Engineer: The target is a putative pre-16S rRNA nuclease from bacteria, possibly just one domain of it: MDEKREENILKKQEELRLFQEALPRKGRLAGLDVGTKTIGLALCDSQWIIASPAETIRRKKFTLDLELLRQFVEKQQVKGLVIGLPLNLDGSDSPRTQSVRAFAKNVAPLSLPVLMWDERWSTKAVTRTLLEADASRARRSEVVDKMAAAYILQGAIDSFAMF

The starting minibinder is: MIRMTKEELLAEFDRRYERLRAAPDSNTEEARRDRAFMRYALQGLQDELSPEERARYYGKLDEVIRRVL

Here is the predicted structure of the unmutated complex.
């Protein structure tokens, strides 16, 4: 148990280091919550202190989605992407996980470093469960996509503070 | 930190949680490190938490992150 815990922690730390080393310089990052119908977008400041929800892309086909993402990246001078990875709770891939991995590979033309962020341990999973249990809040789903992206990004930039 | 027991990790998690609740500013480097530790502890314990423990500790992490956003 402790050995597996150490392996998980060291793997995460290495991923964070590799991502930071690939950045051209410290600058704004974008967080992505990639869904089937939408992509939630968040931004952080260039000092990596606060993430905030930014926009939502309504997905059509990948080539159109990529062009909108490119425009966002250029407008906001984004230096790297943090993409939420919706793993099953046991760590295995679901079809959704595989779709997001494919998305992350297909945005390579943006020429930006990409950090995949494990969502199992984020508050997004807990928040989604609570919102699904409260039908009176269903109308907030559009805001939830952007908030999910902000939670993803905030987790990543907080983790950079440990280095 | 890597060699802490489950009990030690959860105790330190709770100490950082209480510190964050008491802090007037959620944007300090110390506050960010505290949230990062809380997340790190849950990631390290991913296979060792009961469903009840997951709900409790993720709830505390959710609370402190929402204060930033």
């Amino acid at each position: 148990m402790d050995e597996k815990r150490e392996e998980n922690i060291l793997k995460k730390q290495e991923e964070l280091r590799l991502f930071q080393e690939a950045l051209p310089r410290k600058g704004r990052l974008a967080g992505l919550d990639v869904g089937t119908k939408t992509i939630g977008l968040a931004l952080c400041d260039s000092q990596w202190i606060i993430a905030s929800p930014a926009e939502t892309i309504r997905r059509k086909k990948f080539t159109l989605d990529l062009e909108l993402l490119r425009q966002f990246v250029e407008k906001q001078q984004v230096k790297g992407l943090v993409i939420g990875l919706p793993l099953n709770l046991d760590g295995s891939d679901s079809p959704r996980t595989q779709s997001v991995r494919a998305f992350a590979k297909n945005v390579a033309p943006l020429s930006l470093p990409v950090l995949m962020w494990d969502e199992r341990w984020s508050t997004k999973a807990v928040t989604r469960t609570l919102l699904e249990a409260d039908a009176s809040r269903a109308r907030r789903s559009e805001v939830v996509d952007k908030m999910a992206a902000a939670y993803i990004l905030q987790g990543a930039i907080d983790s950079f503070a440990m280095f | 930190m890597i060699r802490m027991t489950k009990e030690e990790l959860l105790a330190e998690f709770d100490r950082r949680y209480e510190r964050l609740r008491a802090a007037p500013d959620s944007n300090t480097e110390e506050a960010r490190r505290d949230r990062a530790f809380m997340r790190y502890a849950l990631q390290g314990l991913q296979d060792e938490l009961s469903p009840e423990e997951r709900a409790r500790y993720y709830g505390k992490l959710d609370e402190v992150i929402r204060r930033v956003l």

How does it sit on the target?

Analyst: All structures and binding changes here are computed predictions, not measurements. The binder's second helix lies against target Trp117, Trp121, Asp158 and Met162. Its third helix runs from target Trp121 past Thr123 to Tyr151, and its N-terminal stretch meets target Arg5, Glu6 and Ile9. Each step mutates the best binder so far, called the reference.

Engineer: What happens to binding when the binder carries lysine in place of Asp62?

Analyst: Predicted binding deteriorates, so Asp62 stays. This third-helix aspartate hydrogen-bonds to target Thr123 and Thr127. Lysine cannot accept hydrogen bonds from those hydroxyls, which may explain the loss, though the variant has no reliable pose.

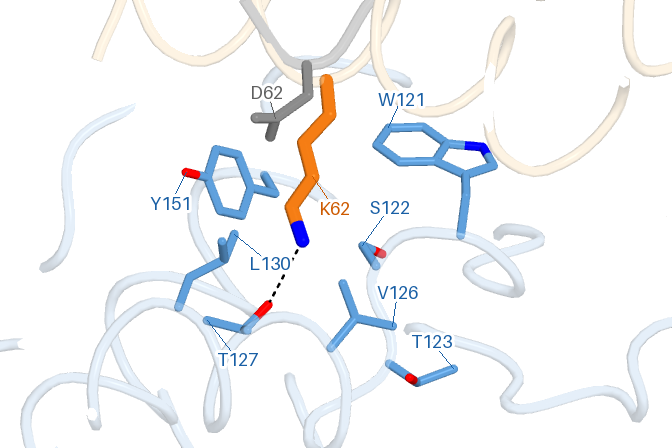
Lysine in place of Asp62 near target Thr123 and Thr127, with the old side chain gray, the new one orange and target residues blue. Dashes in these pictures mark polar contacts in a single prediction; some don't hold up in repeat predictions, and the text doesn't count them.

Engineer: How does alanine in place of Tyr58 stack up against the reference?

Analyst: Ahead in predicted binding, and it becomes the reference. The tyrosine, on the third helix, rests against target Trp121, which alanine only grazes. Binder Leu42 and Arg54 now reach Trp121, and Arg54 also meets target Leu89, although some contacts go, including the hydrogen bond to target Thr127. Removing the ring may let its neighbors settle around the tryptophan.

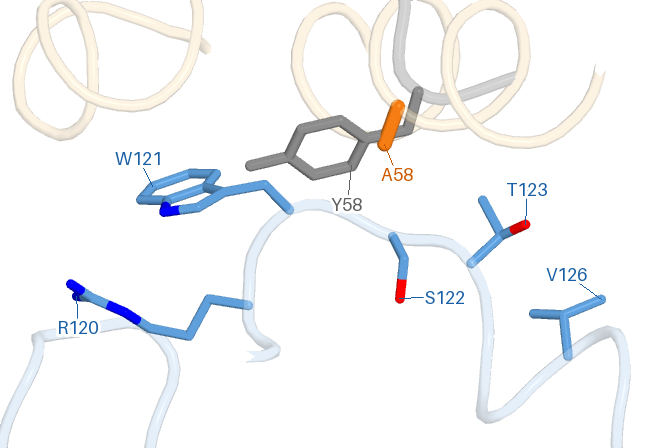
Alanine in place of Tyr58, beside target Trp121 and Thr123.

Engineer: Does histidine in place of Ala58 make this a weaker binder?

Analyst: Yes, it is predicted to be weaker, and alanine stays. Histidine restores ring contact with target Trp121, but binder Asp47 loses its salt bridge to target Lys4. A ring here seems to cost more elsewhere than it gains locally.

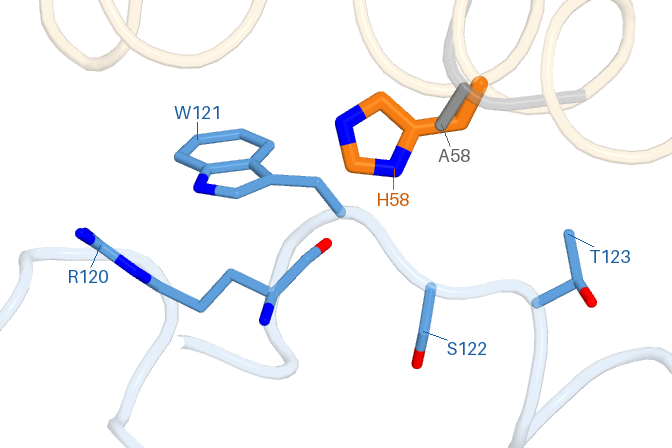
Histidine in place of Ala58, beside target Trp121.

Engineer: What happens with methionine in place of Lys6, valine in place of Arg35, lysine in place of Arg39 and phenylalanine in place of Tyr40?

Analyst: Predicted binding deteriorates sharply, and the set is dropped. In the reference, binder Lys6 skims target Arg5, while on the second helix Arg35 forms a salt bridge with target Asp158, Arg39 lies on target Trp117 and Tyr40 on target Met162. Valine cannot keep that bridge, but with simultaneous mutations and no dependable pose, this step singles out no culprit.

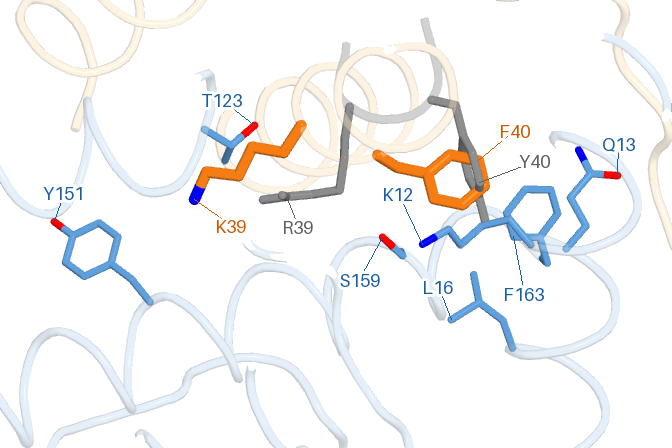
Phenylalanine in place of Tyr40 and lysine in place of Arg39, with target Lys12, Tyr151 and Phe163.

Engineer: How does isoleucine in place of Tyr40 compare with the reference?

Analyst: Far behind in predicted binding, so tyrosine stays. Its ring contacts target Met162, whereas the variant cannot be placed with confidence. A shorter, branched side chain may fit poorly among the present neighbors.

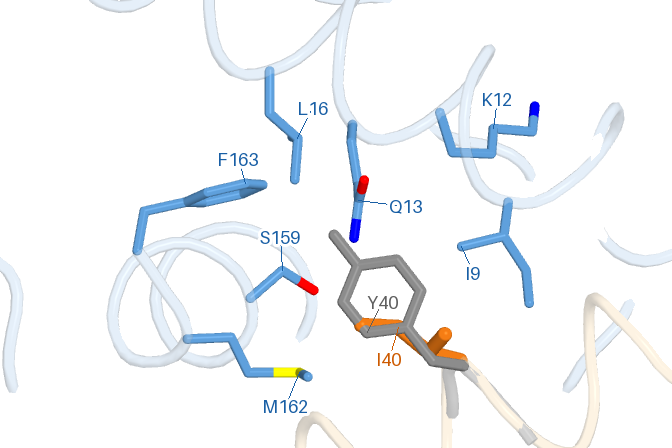
Isoleucine in place of Tyr40, overlaid on the earlier pose near target Met162 and Phe163.

Engineer: Is binding weaker with valine in place of Arg33, serine in place of Gln43, arginine in place of Glu48 and glutamine in place of Leu69?

Analyst: Yes, much weaker by prediction, with no trustworthy pose, and none is kept. Binder Arg33 normally touches target Ala161, and binder Gln43 touches target Lys12 and Trp121. The Glu48 mutation reverses a charge paired with target Arg5, while the Leu69 mutation offers a polar amide to target Met147, Ala150 and Tyr151. Either could hurt, but their effects are not separated.

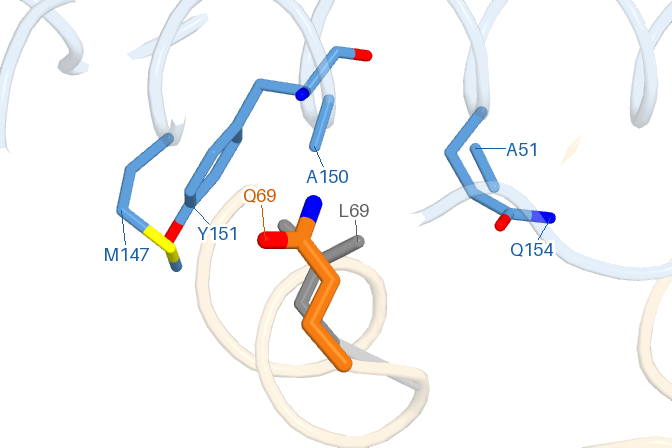
Glutamine in place of Leu69, overlaid on the earlier pose near target Met147, Ala150 and Tyr151.

Engineer: What follows from phenylalanine in place of Met1, tryptophan in place of Lys6, tyrosine in place of Ala58 and histidine in place of Asp62?

Analyst: Binding is expected to fall steeply, so the reference stands. Binder Met1 and Lys6 have little target contact to lose. The set restores the less favored ring at 58 and removes the aspartate bonded to target Thr123. Both are plausible causes, though the pose is too uncertain to tell.

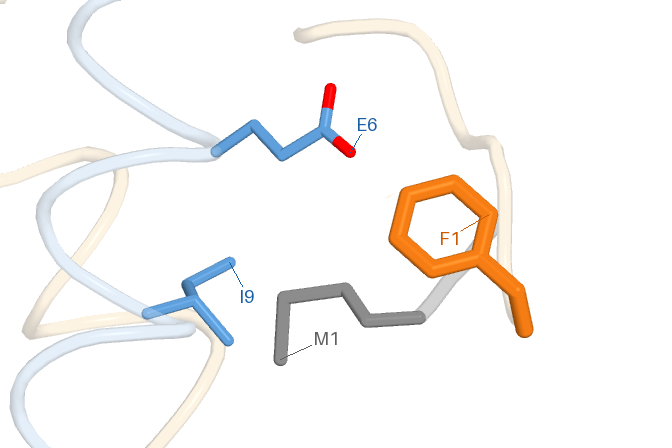
Phenylalanine in place of Met1, overlaid on the earlier pose near target Glu6 and Ile9.

Engineer: Where does leucine in place of Gln46 stand against the reference?

Analyst: Far behind on computed binding, and it is discarded. Gln46, in the loop after the second helix, hydrogen-bonds to target Arg120 and leans on target Trp121. Leucine's side chain cannot hydrogen-bond, which may be why no clear pose emerges.

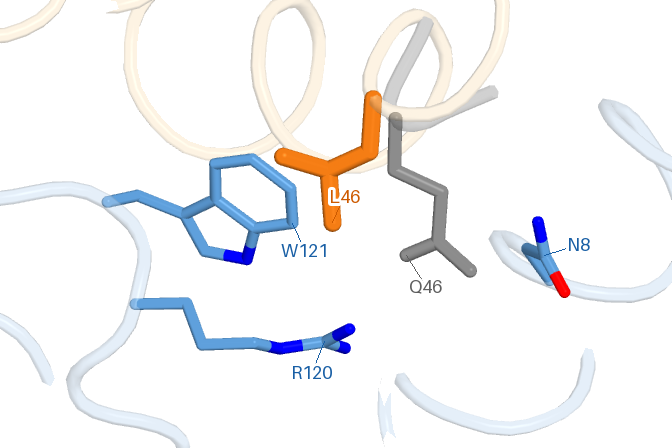
Leucine in place of Gln46, overlaid on the earlier pose near target Arg120 and Trp121.

Engineer: Does valine in place of Met1 weaken the binder?

Analyst: It is predicted to be about equivalent, so methionine stays. Valine gives this loosely engaged terminus a contact with target Ile9, and binder Gln46 picks up target Asn8, but the added contact brings no clear benefit.

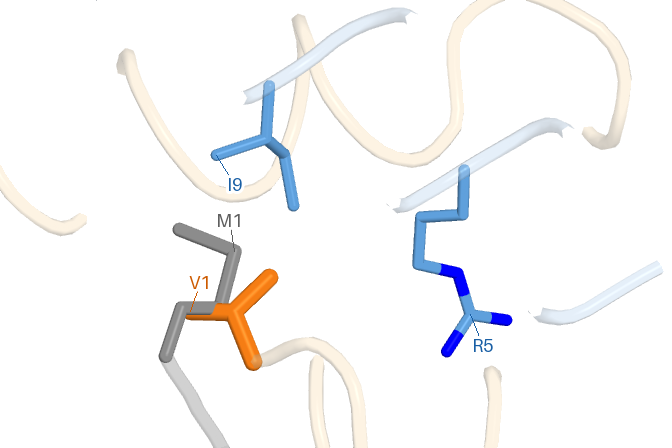
Valine in place of Met1, near target Arg5 and Ile9.

Engineer: What happens with lysine in place of Arg39 on its own?

Analyst: Modelled binding deteriorates greatly, and arginine stays. Its flat guanidinium group may suit the ring of target Trp117, which it contacts, better than lysine's compact amine does. The variant has no settled pose to confirm this, but positive charge alone appears insufficient.

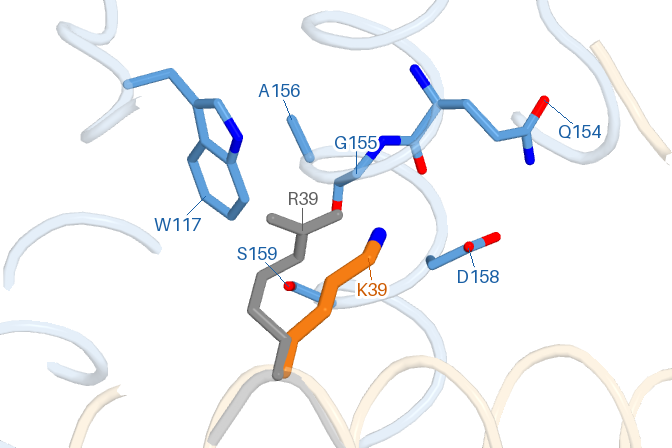
Lysine in place of Arg39, overlaid on the earlier pose near target Trp117 and Asp158.

Engineer: How does phenylalanine in place of Gln46 stack up?

Analyst: Far behind the reference in predicted binding, so it is dropped. A ring might seem a good partner for target Trp121, but it forfeits the side-chain hydrogen bond to target Arg120, and the pose is again unresolved. Together with leucine, this suggests the polar amide matters.

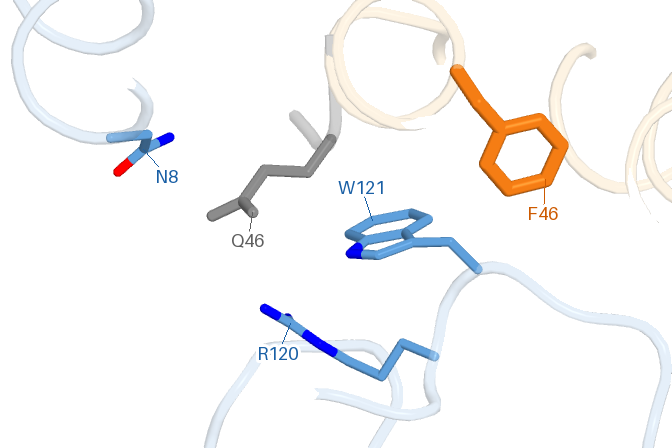
Phenylalanine in place of Gln46, overlaid on the earlier pose near target Asn8, Arg120 and Trp121.

Engineer: Does leucine in place of Asn27 make binding weaker?

Analyst: It is predicted to be stronger, in fact, and this becomes the reference. The loop asparagine only brushes target Ile49 and Ile50, whereas leucine nestles against both, probably a better match for their nonpolar surface. Binder Gln46 also gains packing and a hydrogen bond with target Asn8.

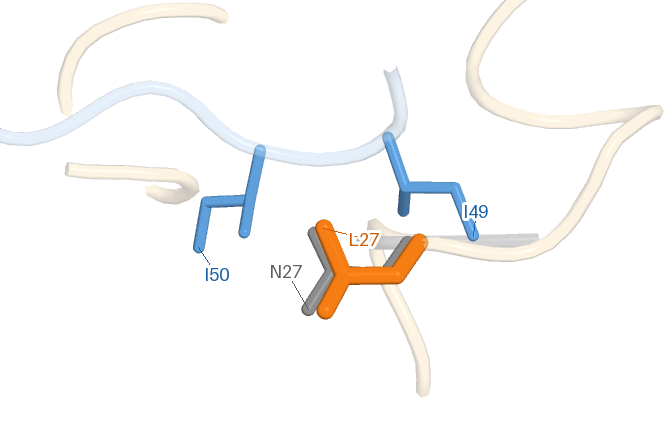
Leucine in place of Asn27, beside target Ile49 and Ile50.

Engineer: What does valine in place of Ile2 do to binding?

Analyst: Predicted binding stays about level, and isoleucine remains. Both residues touch target Glu6 from the N-terminal loop, so the small trim seems to matter little.

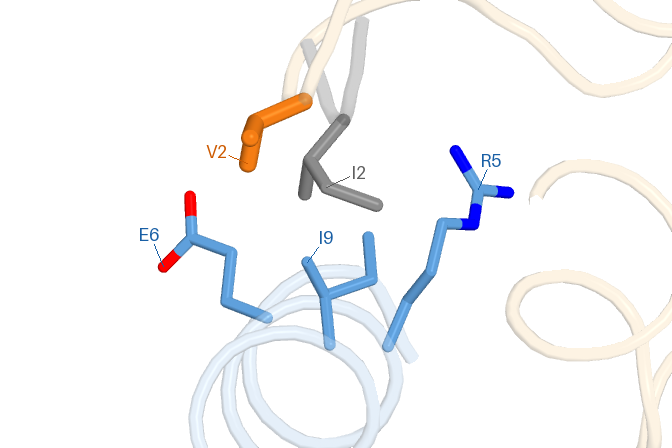
Valine in place of Ile2, near target Glu6 and Ile9.

Engineer: How does tyrosine in place of Arg39 fare against the reference?

Analyst: Ahead in modelled binding, and it is carried forward. Tyrosine keeps the contact with target Trp117, adds target Trp121 and hydrogen-bonds to the backbone of target Asp118. Binder Gln43 also engages Asp118, while some contacts go, including the bond from binder Gln46 to target Asn8. A flat group that donates hydrogen bonds may be what tyrosine and arginine offer over lysine.

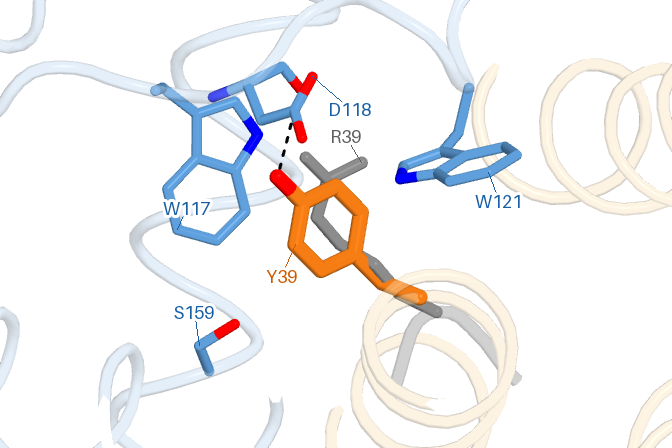
Tyrosine in place of Arg39, with target Trp117, Asp118 and Trp121.

Engineer: Is the binder weaker with tryptophan in place of Leu9, glutamine in place of Gly44, methionine in place of Leu61 and phenylalanine in place of Asp62?

Analyst: Yes, far weaker in the prediction, and all are dropped. In the reference, binder Leu9 rests on target Arg5, Gly44 bonds through its backbone to target Asn8, Leu61 grazes target Trp121 and Asp62 bonds to target Thr123. Crowding or the loss of aspartate's bond could be responsible, but there is no firm pose to distinguish them.

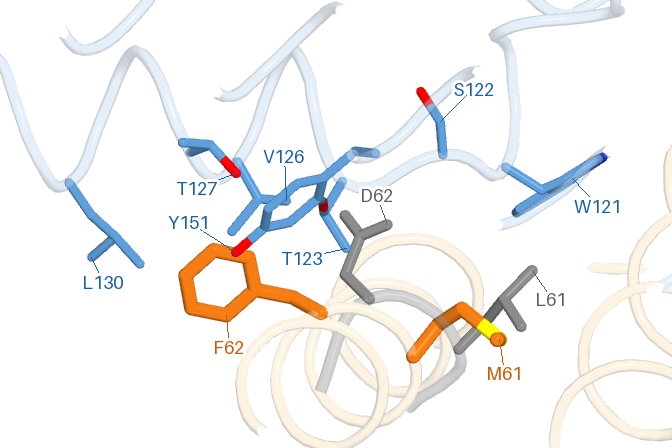
Phenylalanine in place of Asp62 and methionine in place of Leu61, near target Trp121, Thr123 and Tyr151.

Engineer: What happens with leucine in place of Ile2, phenylalanine in place of Tyr40 and valine in place of Ile65?

Analyst: Predicted binding improves, and all three enter the reference. Binder Leu2 keeps target Glu6 and Leu10 and adds Ile9. Phe40 keeps the tyrosine's current partners, target Lys12, Ser159 and Phe163, and adds Gln13 and Leu16. Val65 preserves contact with target Tyr151 and Gln154, and binder Asp62 gains a hydrogen bond to that tyrosine. Broader nonpolar packing may help, but the credit belongs to the set.

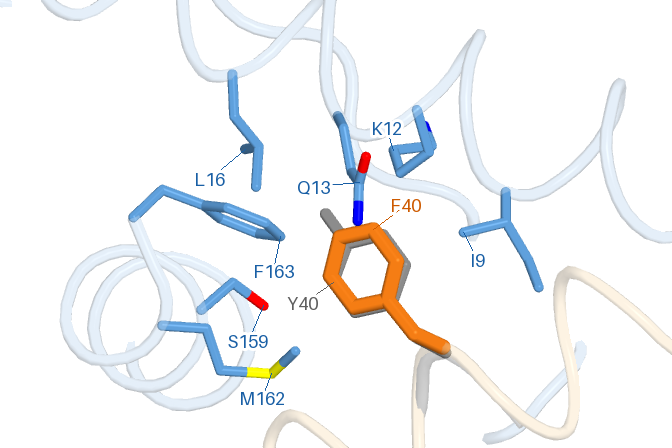
Phenylalanine in place of Tyr40, among target Lys12, Gln13, Leu16 and Phe163.

Engineer: How does proline in place of Ser26 compare?

Analyst: Roughly level in predicted binding, so serine stays. Neither residue makes lasting target contact from this loop, and any stiffening by proline brings no evident gain.

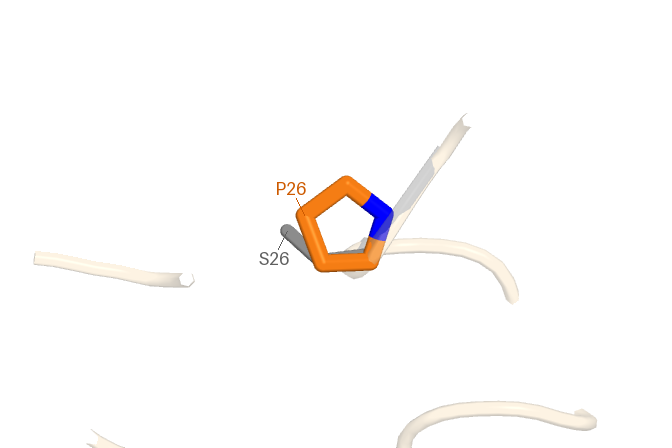
Proline in place of Ser26, with no target residue near enough to draw.

Engineer: Does binding weaken with valine in place of Leu20, glycine in place of Ala36, isoleucine in place of Phe40 and glycine in place of Gln43?

Analyst: No, it is predicted to strengthen, and the set is kept. Binder position 20 has no steady target contact either way. Ala36 sits against target Ser159 and Met162, which glycine only skims, and Gly43 gives up packing with target Asp118 and a hydrogen bond to target Trp121. Ile40 trades the ring's partners for target Met162. Binder Tyr39 gains target Gly155 but loses its bond to Asp118. These contacts do not explain the gain. Isoleucine at 40 fares badly alone in the earlier step, so its effect probably depends on its surroundings.

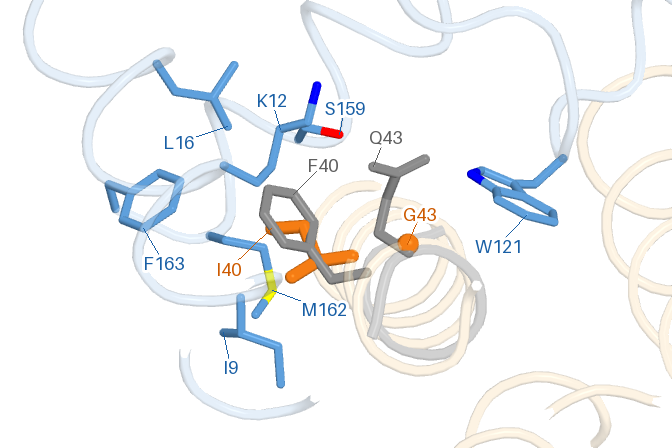
Isoleucine in place of Phe40 and glycine in place of Gln43, with target Lys12, Trp121 and Met162.

Engineer: Which design is best overall?

Analyst: That one, with far better predicted binding than the start and a confidently modelled interface. It carries Leu2, Val20, Leu27, Gly36, Tyr39, Ile40, Gly43, Ala58 and Val65: MLRMTKEELLAEFDRRYERVRAAPDSLTEEARRDRGFMYIALGGLQDELSPEERARYAGKLDEVVRRVL

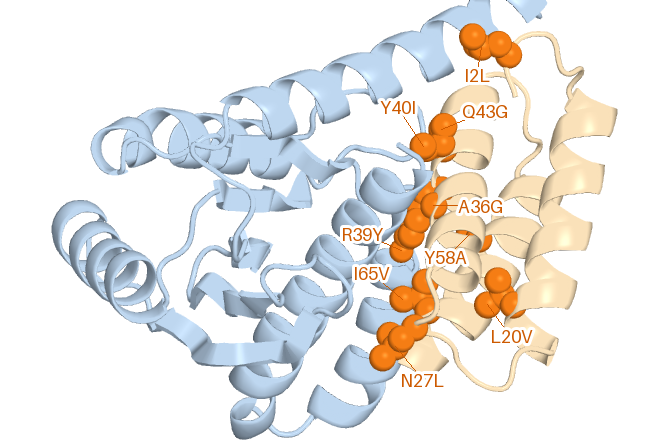
The final complex, with the target pale blue, the binder pale orange and side chains that differ from the start as orange spheres.

Engineer: What does this target want from a binder?

Analyst: The predictions favor leucine at binder position 27 against target Ile49 and Ile50, tyrosine at 39 against target Trp117, and a small residue at 58 near target Trp121. They also favor polar partners: binder Gln46 for target Arg120, and binder Asp62 near target Thr123.

With less direct support, they favor nonpolar side chains at binder positions 2, 40, 65 and 69, and keeping the salt bridges from binder Arg35 to target Asp158 and from binder Glu48 to target Arg5. In the binder, they argue against lysine at 39 or 62, hydrophobic replacements at 46, rings at 58, and introducing isoleucine at 40 without the accompanying mutations.